Client: What surface of the target does the binder cover?

Consultant: Mostly a face of beta strands, with a few adjoining loop residues, on a DUF3455 domain-containing protein from Acidobacteriaceae.

Client: The target sequence is: MILALALLALFAPQQTADPTLPPATAHVRYTVEGHGVQTYNCTAQNGGFAWVFEEPAAGLFDPTTHQQIGVHTAGPTWTWSDGSSITGKVLQTKPSDNPANIPWLLLETHPTGTTTGALSNITFVRRSDTQAGQAPTSGCDAKNVNVVLRVPYAATYTFYSTN

The starting design, an 80-residue minibinder, is: MIIILKKLKDDSFYIDIFNKKGKLVFSAYVKSIEKVAEAVGDSKNIKEAFLRVAKTAKYIELEVDEDLNLVNQDKAKILN

Computed backbone of the complex, before any changes:
């Protein structure tokens, strides 16, 4: 009886901050769907073998019309159809609820080259609602070192400005 | 060249095309299997490969040469 009442108090609603959300001063500018691959290389490591993440390669699409808006490539880099682009550095990660899905990320971003265009004021990108993309747990061994594996994935990418 | 397709429930597709250096050179959404052929250059061999595996697969990988012919029929993989 008494212990059950104490447990109810411990289960009172508690808002856990999502570490992949940007600072409250960040404003959503774009939300797109990424569809493509995570690329892995079979690599000899520490007396064994592992699929080592190499780079993303994905189209970026309007979630309603499916029109392609840009591409997502090595760096990581996002490039819009107007030629503007940004690179990112991971600030925070959160595991997906399903371990088969790649983690959610918050990245800080900076322009690459021109300071004009759709991405010119973007300072954060969030990767969320991820589907698949994880490296397999097997299949990398001495017979296939340097083999490139393309693992299909999808994700939502949300682009933020701080001004 | 590698072509990867993601088939959606409404029989539309996302397409990704990689060059021989492994870099993404084309990405698109297409509404039907016929539009896939238009996106990749109207190759009959690619259309037939897609039709063969598209019934049951969500992800399909094809390896093609510069003329969009399949390099090896065994390279038409179902990716789950």
């Amino acid at each position: 009886m008494i212990l059950a009442l104490a447990l109810l108090a411990l289960f009172a609603p508690q808002q856990t901050a999502d570490p992949t959300l940007p600072p409250a001063t960040a404003h959503v500018r774009y939300t797109v769907e990424g569809h493509g691959v995570q690329t892995y290389n079979c690599t000899a490591q520490n007396g064994g073998f592992a699929w080592v993440f190499e780079e993303p390669a994905a189209g970026l699409f309007d979630p309603t019309t499916h029109q392609q808006i840009g591409v997502h490539t090595a760096g990581p880099t996002w490039t819009w159809s107007d030629g503007s682009s940004i690179t990112g550095k991971v600030l925070q990660t959160k595991p997906s609820d399903n371990p088969a899905n790649i983690p959610w990320l918050l990245l800080e971003t900076h322009p690459t080259g021109t300071t004009t265009g759709a991405l010119s004021n973007i300072t954060f990108v969030r990767r969320s609602d991820t589907q698949a993309g994880q490296a397999p747990t097997s299949g990398c061994d001495a017979k296939n070192v340097n083999v490139v594996l393309r693992v299909p994935y999808a994700a939502t990418y949300t682009f933020y400005s701080t001004n | 060249m590698i072509i990867i397709l993601k088939k959606l429930k409404d029989d539309s597709f996302y397409i990704d095309i990689f060059n021989k250096k492994g870099k993404l050179v084309f990405s698109a959404y297409v509404k039907s299997i016929e539009k896939v052929a238009e996106a990749v250059g109207d190759s009959k061999n690619i259309k037939e490969a897609f039709l063969r595996v598209a019934k049951t697969a969500k992800y399909i990988e094809l390896e093609v040469d510069e003329d969009l012919n399949l390099v090896n029929q065994d390279k038409a993989k179902i990716l789950n």

Consultant: All structures and outcomes here are computed, with the effect of each change inferred from a model of the complex rather than measured. Each trial is compared with the best so far, the working design.

Client: Suppose the first trial changes the binder's Ile4 to Val and Tyr29 to Asp. Would that be an upgrade for binding?

Consultant: No, a large predicted downgrade, with no reliable placement of the binder. Ile4 lies against the target's Arg150, and Tyr29 against its Phe61 and His66. Both replacements are smaller, and aspartate puts a charge beside aromatic rings, so lost packing is a plausible cause.

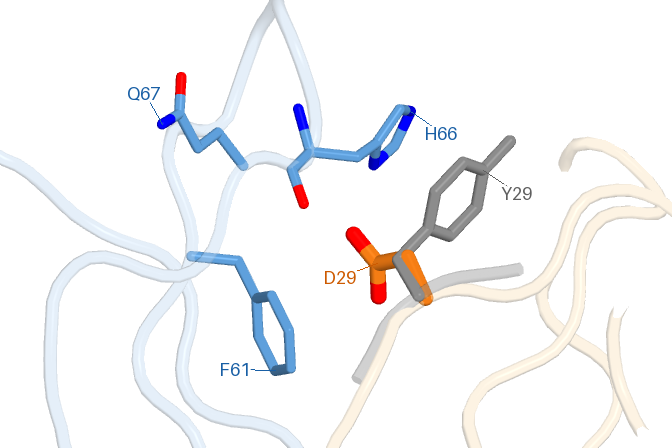
Tyr29 to Asp, overlaid on the earlier pose near target Phe61, His66 and Gln67, with the old side chain gray, the new orange and target residues blue. Here and below, any dashes link polar atoms that lie close in one sampled model; the text follows the consensus of the predictions, so the two can differ.

Client: Which direction does affinity move with Asp16 to Ser and Leu79 to Ala?

Consultant: It is predicted to stay about put, so we keep the starting design. Asp16, on the binder's second strand, only grazes the target, as does serine. Alanine gives up Leu79's contact with target Pro152, while a salt bridge appearing between binder Glu61 and target Arg150 may compensate.

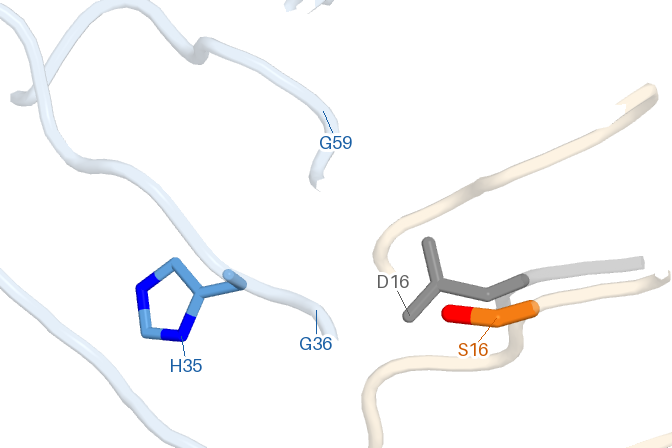
Asp16 to Ser, with target His35, Gly36 and Gly59.

Client: What's the binding outcome of Asp11 to Glu and Gly41 to Lys?

Consultant: A predicted improvement, and both enter the working design. Neither position holds a steady target contact before or after, so the cause is unclear. Elsewhere, binder Glu61 pairs with target Arg150, binder Tyr14 shifts its hydrogen bond from target His66 to His35, and binder Ser27 loses one to the backbone of target Gly59.

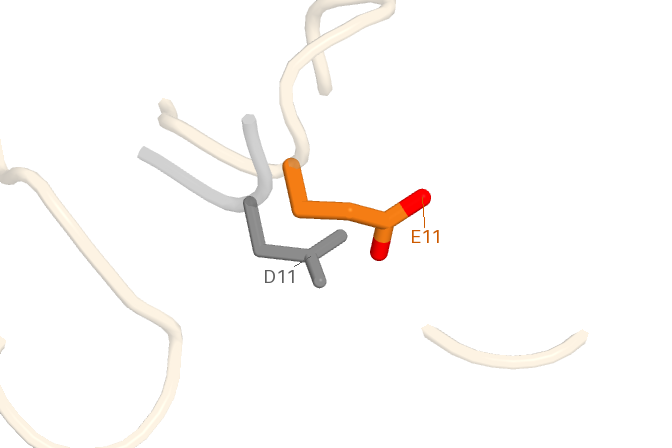
Asp11 to Glu, with no target residue near enough to draw.

Client: Classify Asp16 to Trp with Tyr59 to Phe: enhancing, neutral or detrimental?

Consultant: Strongly detrimental in the prediction. Where aspartate hardly reaches, tryptophan presses on target His35 and Gly36 and hydrogen bonds to the His35 backbone. Phenylalanine keeps Tyr59's contact with target Pro152. The contacts don't explain the drop, and they show that touching more of the target need not help.

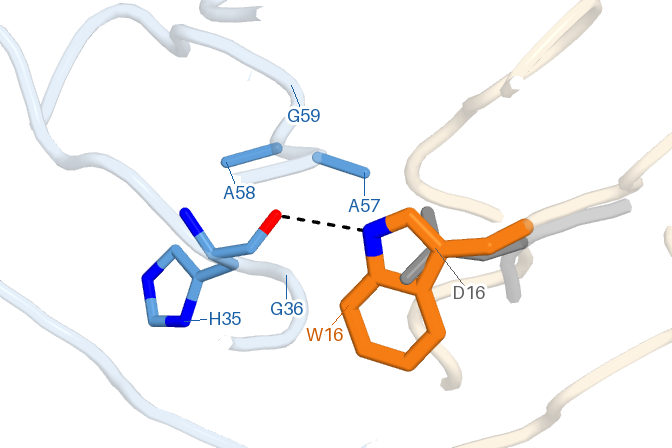
Asp16 to Trp, with target His35, Gly36, Ala57, Ala58 and Gly59.

Client: Would Ile4 to Thr and Ser27 to Thr be an upgrade?

Consultant: Yes, a predicted upgrade, and both carry forward. Position 4 lets go of target Arg150. On the third strand, Thr27 settles against target Gly59, Phe61 and Gln68, which serine only brushes. Binder Lys6 also gains a hydrogen bond to the backbone of target Tyr153, and binder Tyr59 reaches target Val37. Thr27's extra methyl may fill a small gap, but neither substitution is tested alone.

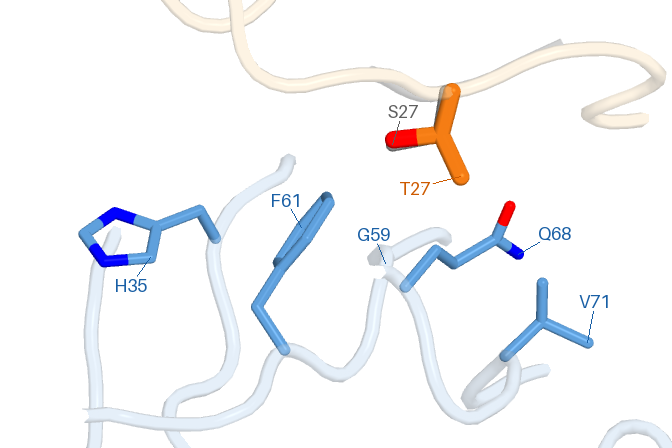
Ser27 to Thr, with target His35, Gly59, Phe61, Gln68 and Val71.

Client: Where does affinity go with Leu24 to Gly and Tyr29 to Glu?

Consultant: Sharply downward in the model, which finds no dependable pose. Leu24 reaches from a loop to cover target Ala57 and Ala58, and glycine has no side chain to do that. An acid again replaces the ring beside target Phe61 and His66. Either loss of nonpolar contact could be responsible.

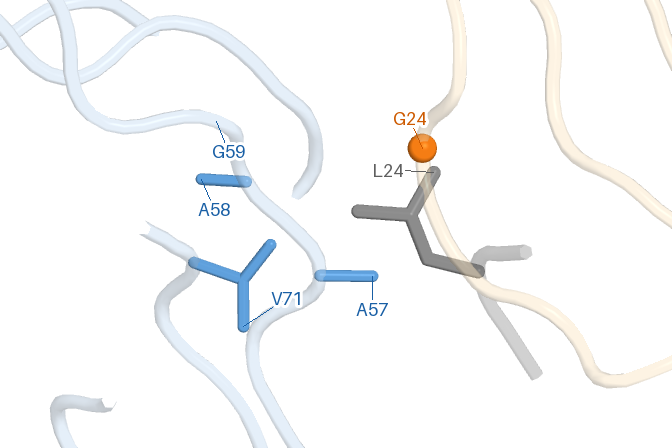
Leu24 to Gly, with target Ala57, Ala58, Gly59 and Val71.

Client: What comes of Tyr14 to Leu and Phe18 to Met?

Consultant: A large reduction in predicted binding, leaving the binder's position uncertain. Tyr14 rests on target His35 and Phe61 and hydrogen bonds to His35 and His66. Phe18 lies across target Val37, Ala57 and Arg150. Both replacements are hydrophobic, so greasiness alone appears insufficient at one or both of these second-strand positions.

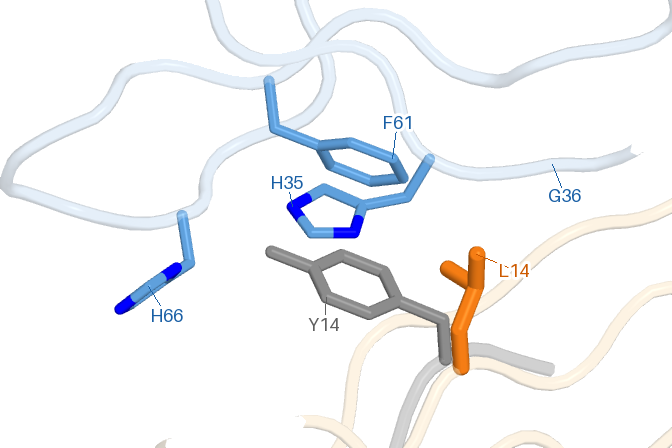
Tyr14 to Leu, overlaid on the earlier pose near target His35, Gly36, Phe61 and His66.

Client: How would you classify Glu11 to Asp and Thr27 to Ser?

Consultant: Neutral, by prediction, so the working design stands. Position 11 stays clear of the target. Serine loosens the contact with target Gly59, Phe61 and Gln68, and binder Lys6 loses its bond to target Tyr153. Since undoing both changes little, neither Glu11 nor Thr27 looks essential to the earlier gains.

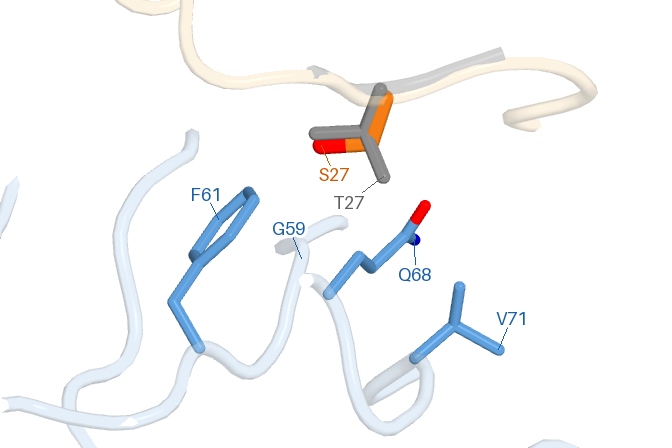
Thr27 to Ser, with target Gly59, Phe61, Gln68 and Val71.

Client: Suppose we change Tyr14 to Trp and Ala37 to Ile. Is that an upgrade?

Consultant: No, a major predicted downgrade, without a trustworthy pose. Tryptophan may be too bulky for Tyr14's place by target His35, Phe61 and His66. Ala37, in the binder's helix, has no steady target contact, but a larger, branched residue there could disturb the binder's own fold.

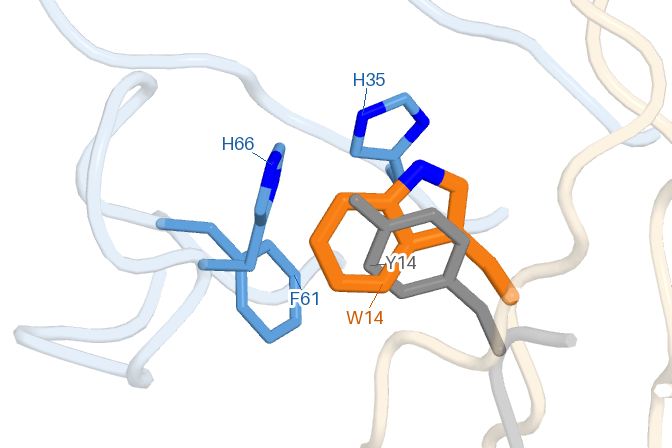
Tyr14 to Trp, with target His35, Phe61 and His66.

Client: Which way does affinity move with Tyr14 to His and Leu79 to Ile?

Consultant: Downward, the model predicts. Histidine still rests on target His35 and Phe61 but lacks tyrosine's hydrogen bonds. Ile79 loses leucine's contact with target Pro152, and binder Tyr59 leaves target Val37. A new hydrogen bond from binder Lys77 to the backbone of target Arg150 apparently doesn't make up the difference.

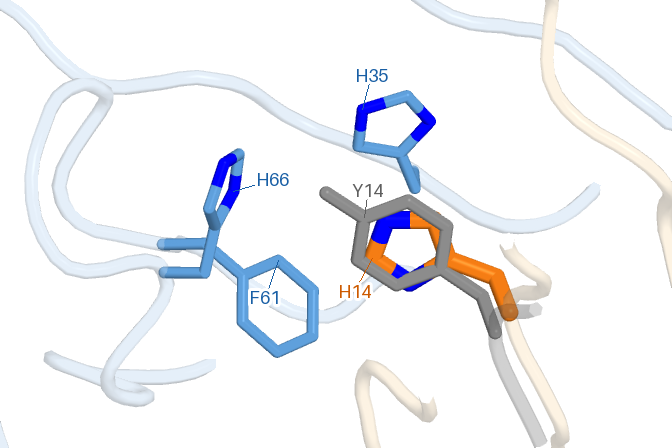
Tyr14 to His, with target His35, Phe61 and His66.

Client: What's the outcome of Phe18 to Arg and Glu61 to Asp?

Consultant: A steep predicted reduction, with no convincing pose. Both original residues meet target Arg150. Arginine at 18 would bring a like charge toward it and replace the ring covering target Val37 and Ala57, while the shorter aspartate might not reach far enough for the salt bridge.

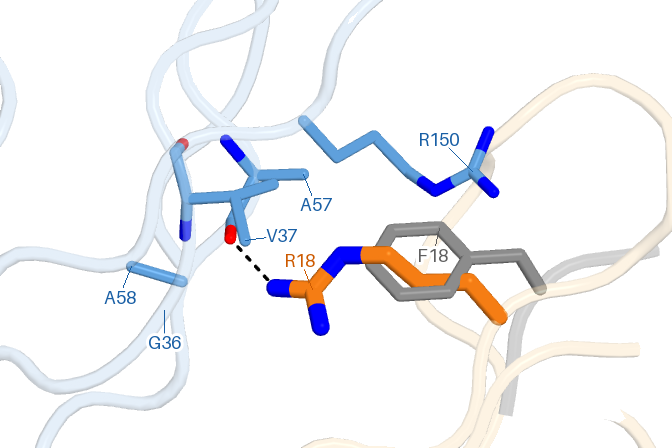
Phe18 to Arg, with target Gly36, Val37, Ala57, Ala58 and Arg150.

Client: Is Tyr14 to Asn with Ala28 to Ser enhancing, neutral or detrimental?

Consultant: Enhancing, as modelled, and both join the working design. Asn14 keeps contact with target His35 but gives up Phe61 and both hydrogen bonds, so those are evidently dispensable here. Position 28 skims target Phe61 either way. Binder Leu8 now meets target His35, and binder Lys6 meets target Pro152. A compact polar residue at 14 may let the first strand settle closer, though Ser28 could also contribute.

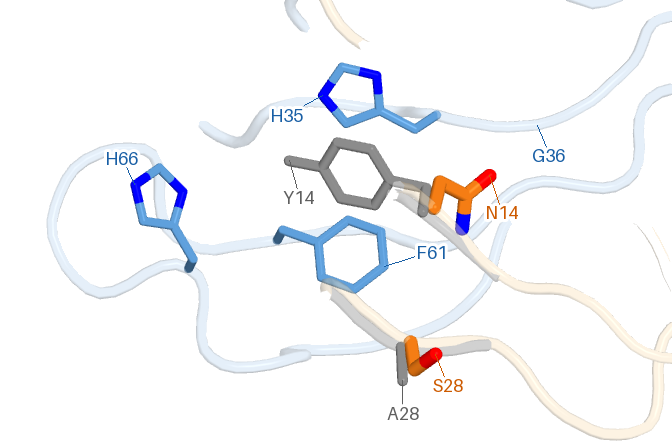
Tyr14 to Asn and Ala28 to Ser, with target His35, Gly36, Phe61 and His66.

Client: On this working design, would Asp16 to Trp and Tyr59 to Phe be an upgrade?

Consultant: No, again a large predicted downgrade, this time without a settled pose. Asp16 sits lightly by target His35, Gly36 and Ala57, where a bulky ring might alter how the binder seats. Tyr59 covers target Val37 and Pro152, and phenylalanine removes its hydroxyl. The pairing can't separate these effects.

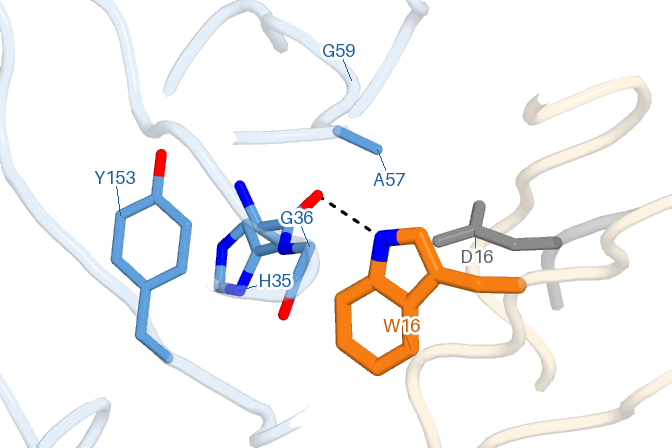
Asp16 to Trp, with target His35, Gly36, Ala57, Gly59 and Tyr153.

Client: Which direction does affinity take with Asp16 to Trp and Thr27 to Ser?

Consultant: Far downward in the prediction, and the binder has no clear placement. Serine removes the methyl from a residue resting on target Gly59 and Gln68. That substitution was tolerated earlier, so suspicion falls more on the bulk of Trp16 beside target His35 and Gly36.

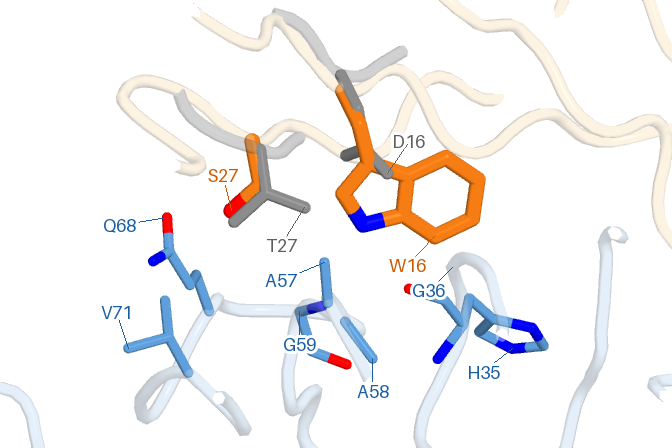
Thr27 to Ser and Asp16 to Trp, overlaid on the earlier pose near target His35, Gly36, Ala57, Ala58, Gly59, Gln68 and Val71.

Client: What results from Thr27 to Ser and Tyr59 to Phe?

Consultant: A large predicted reduction. Ser27 only brushes target Gly59 and Gln68, while Phe59 retains tyrosine's contacts with target Val37 and Pro152. Every variant with Phe59 has fared badly, which hints that the hydroxyl matters, although the contacts don't show why.

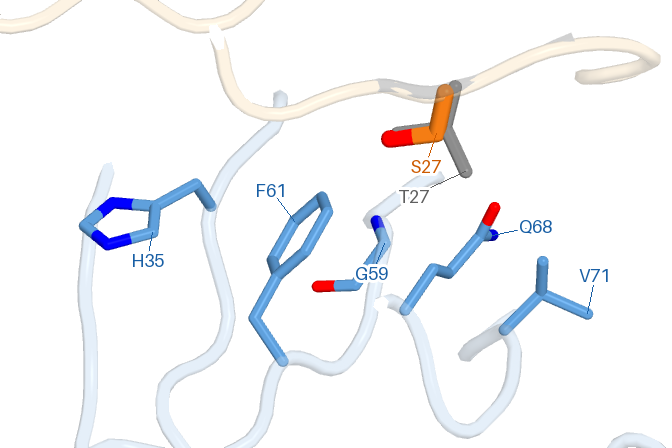
Thr27 to Ser, with target His35, Gly59, Phe61, Gln68 and Val71.

Client: How do Asn14 to Ala and Leu24 to Ile classify?

Consultant: As strongly detrimental to predicted binding, with no reliable pose. Alanine removes the amide beside target His35. Isoleucine matches leucine's size but branches nearer the backbone, so it may fit target Ala57 and Ala58 less well. Either could account for the loss.

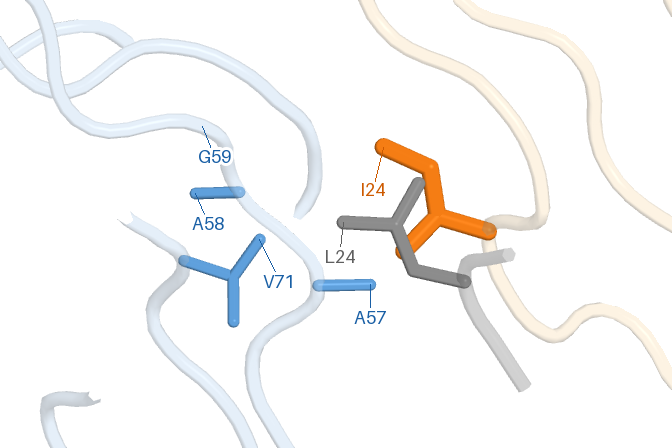
Leu24 to Ile, with target Ala57, Ala58, Gly59 and Val71.

Client: So which design is best overall?

Consultant: The one carrying Thr4, Glu11, Asn14, Thr27, Ser28 and Lys41. It is predicted to bind far better than the start, with a confidently modelled interface.

Its sequence is: MIITLKKLKDESFNIDIFNKKGKLVFTSYVKSIEKVAEAVKDSKNIKEAFLRVAKTAKYIELEVDEDLNLVNQDKAKILN

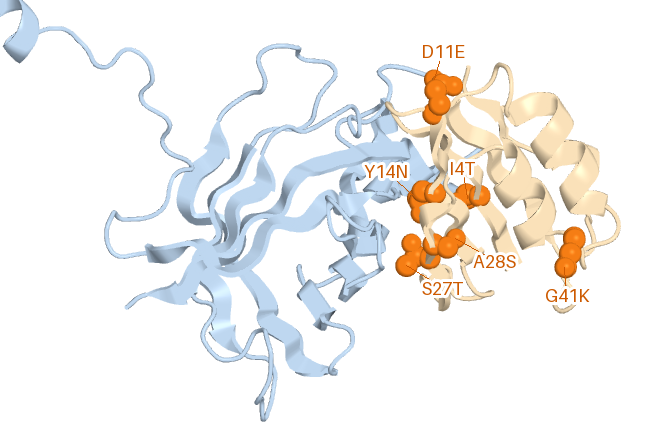
The final complex, with the target pale blue, the binder pale orange and the side chains that differ from the start as orange spheres.

Client: What does this target want from a binder?

Consultant: The predictions favor broad packing across its strands: binder Phe18 on target Val37, Ala57 and Arg150, Leu24 on Ala57 and Ala58, Tyr29 on Phe61 and His66, and Tyr59 on Val37 and Pro152. Around these, the favored design has compact polar residues, with Asn14 beside binder Leu8 on target His35, and Thr27 on target Gly59 and Gln68. Binder Lys6 hydrogen bonds to the backbone of target Tyr153, and salt bridges join binder Lys23 to target Glu55 and binder Glu61 to target Arg150.

The predictions disfavor tryptophan at binder positions 14 and 16, acids at 29, and replacing Phe18, Leu24 or Tyr59, even with similar residues. Because every substitution came with a partner, each of these preferences remains an inference.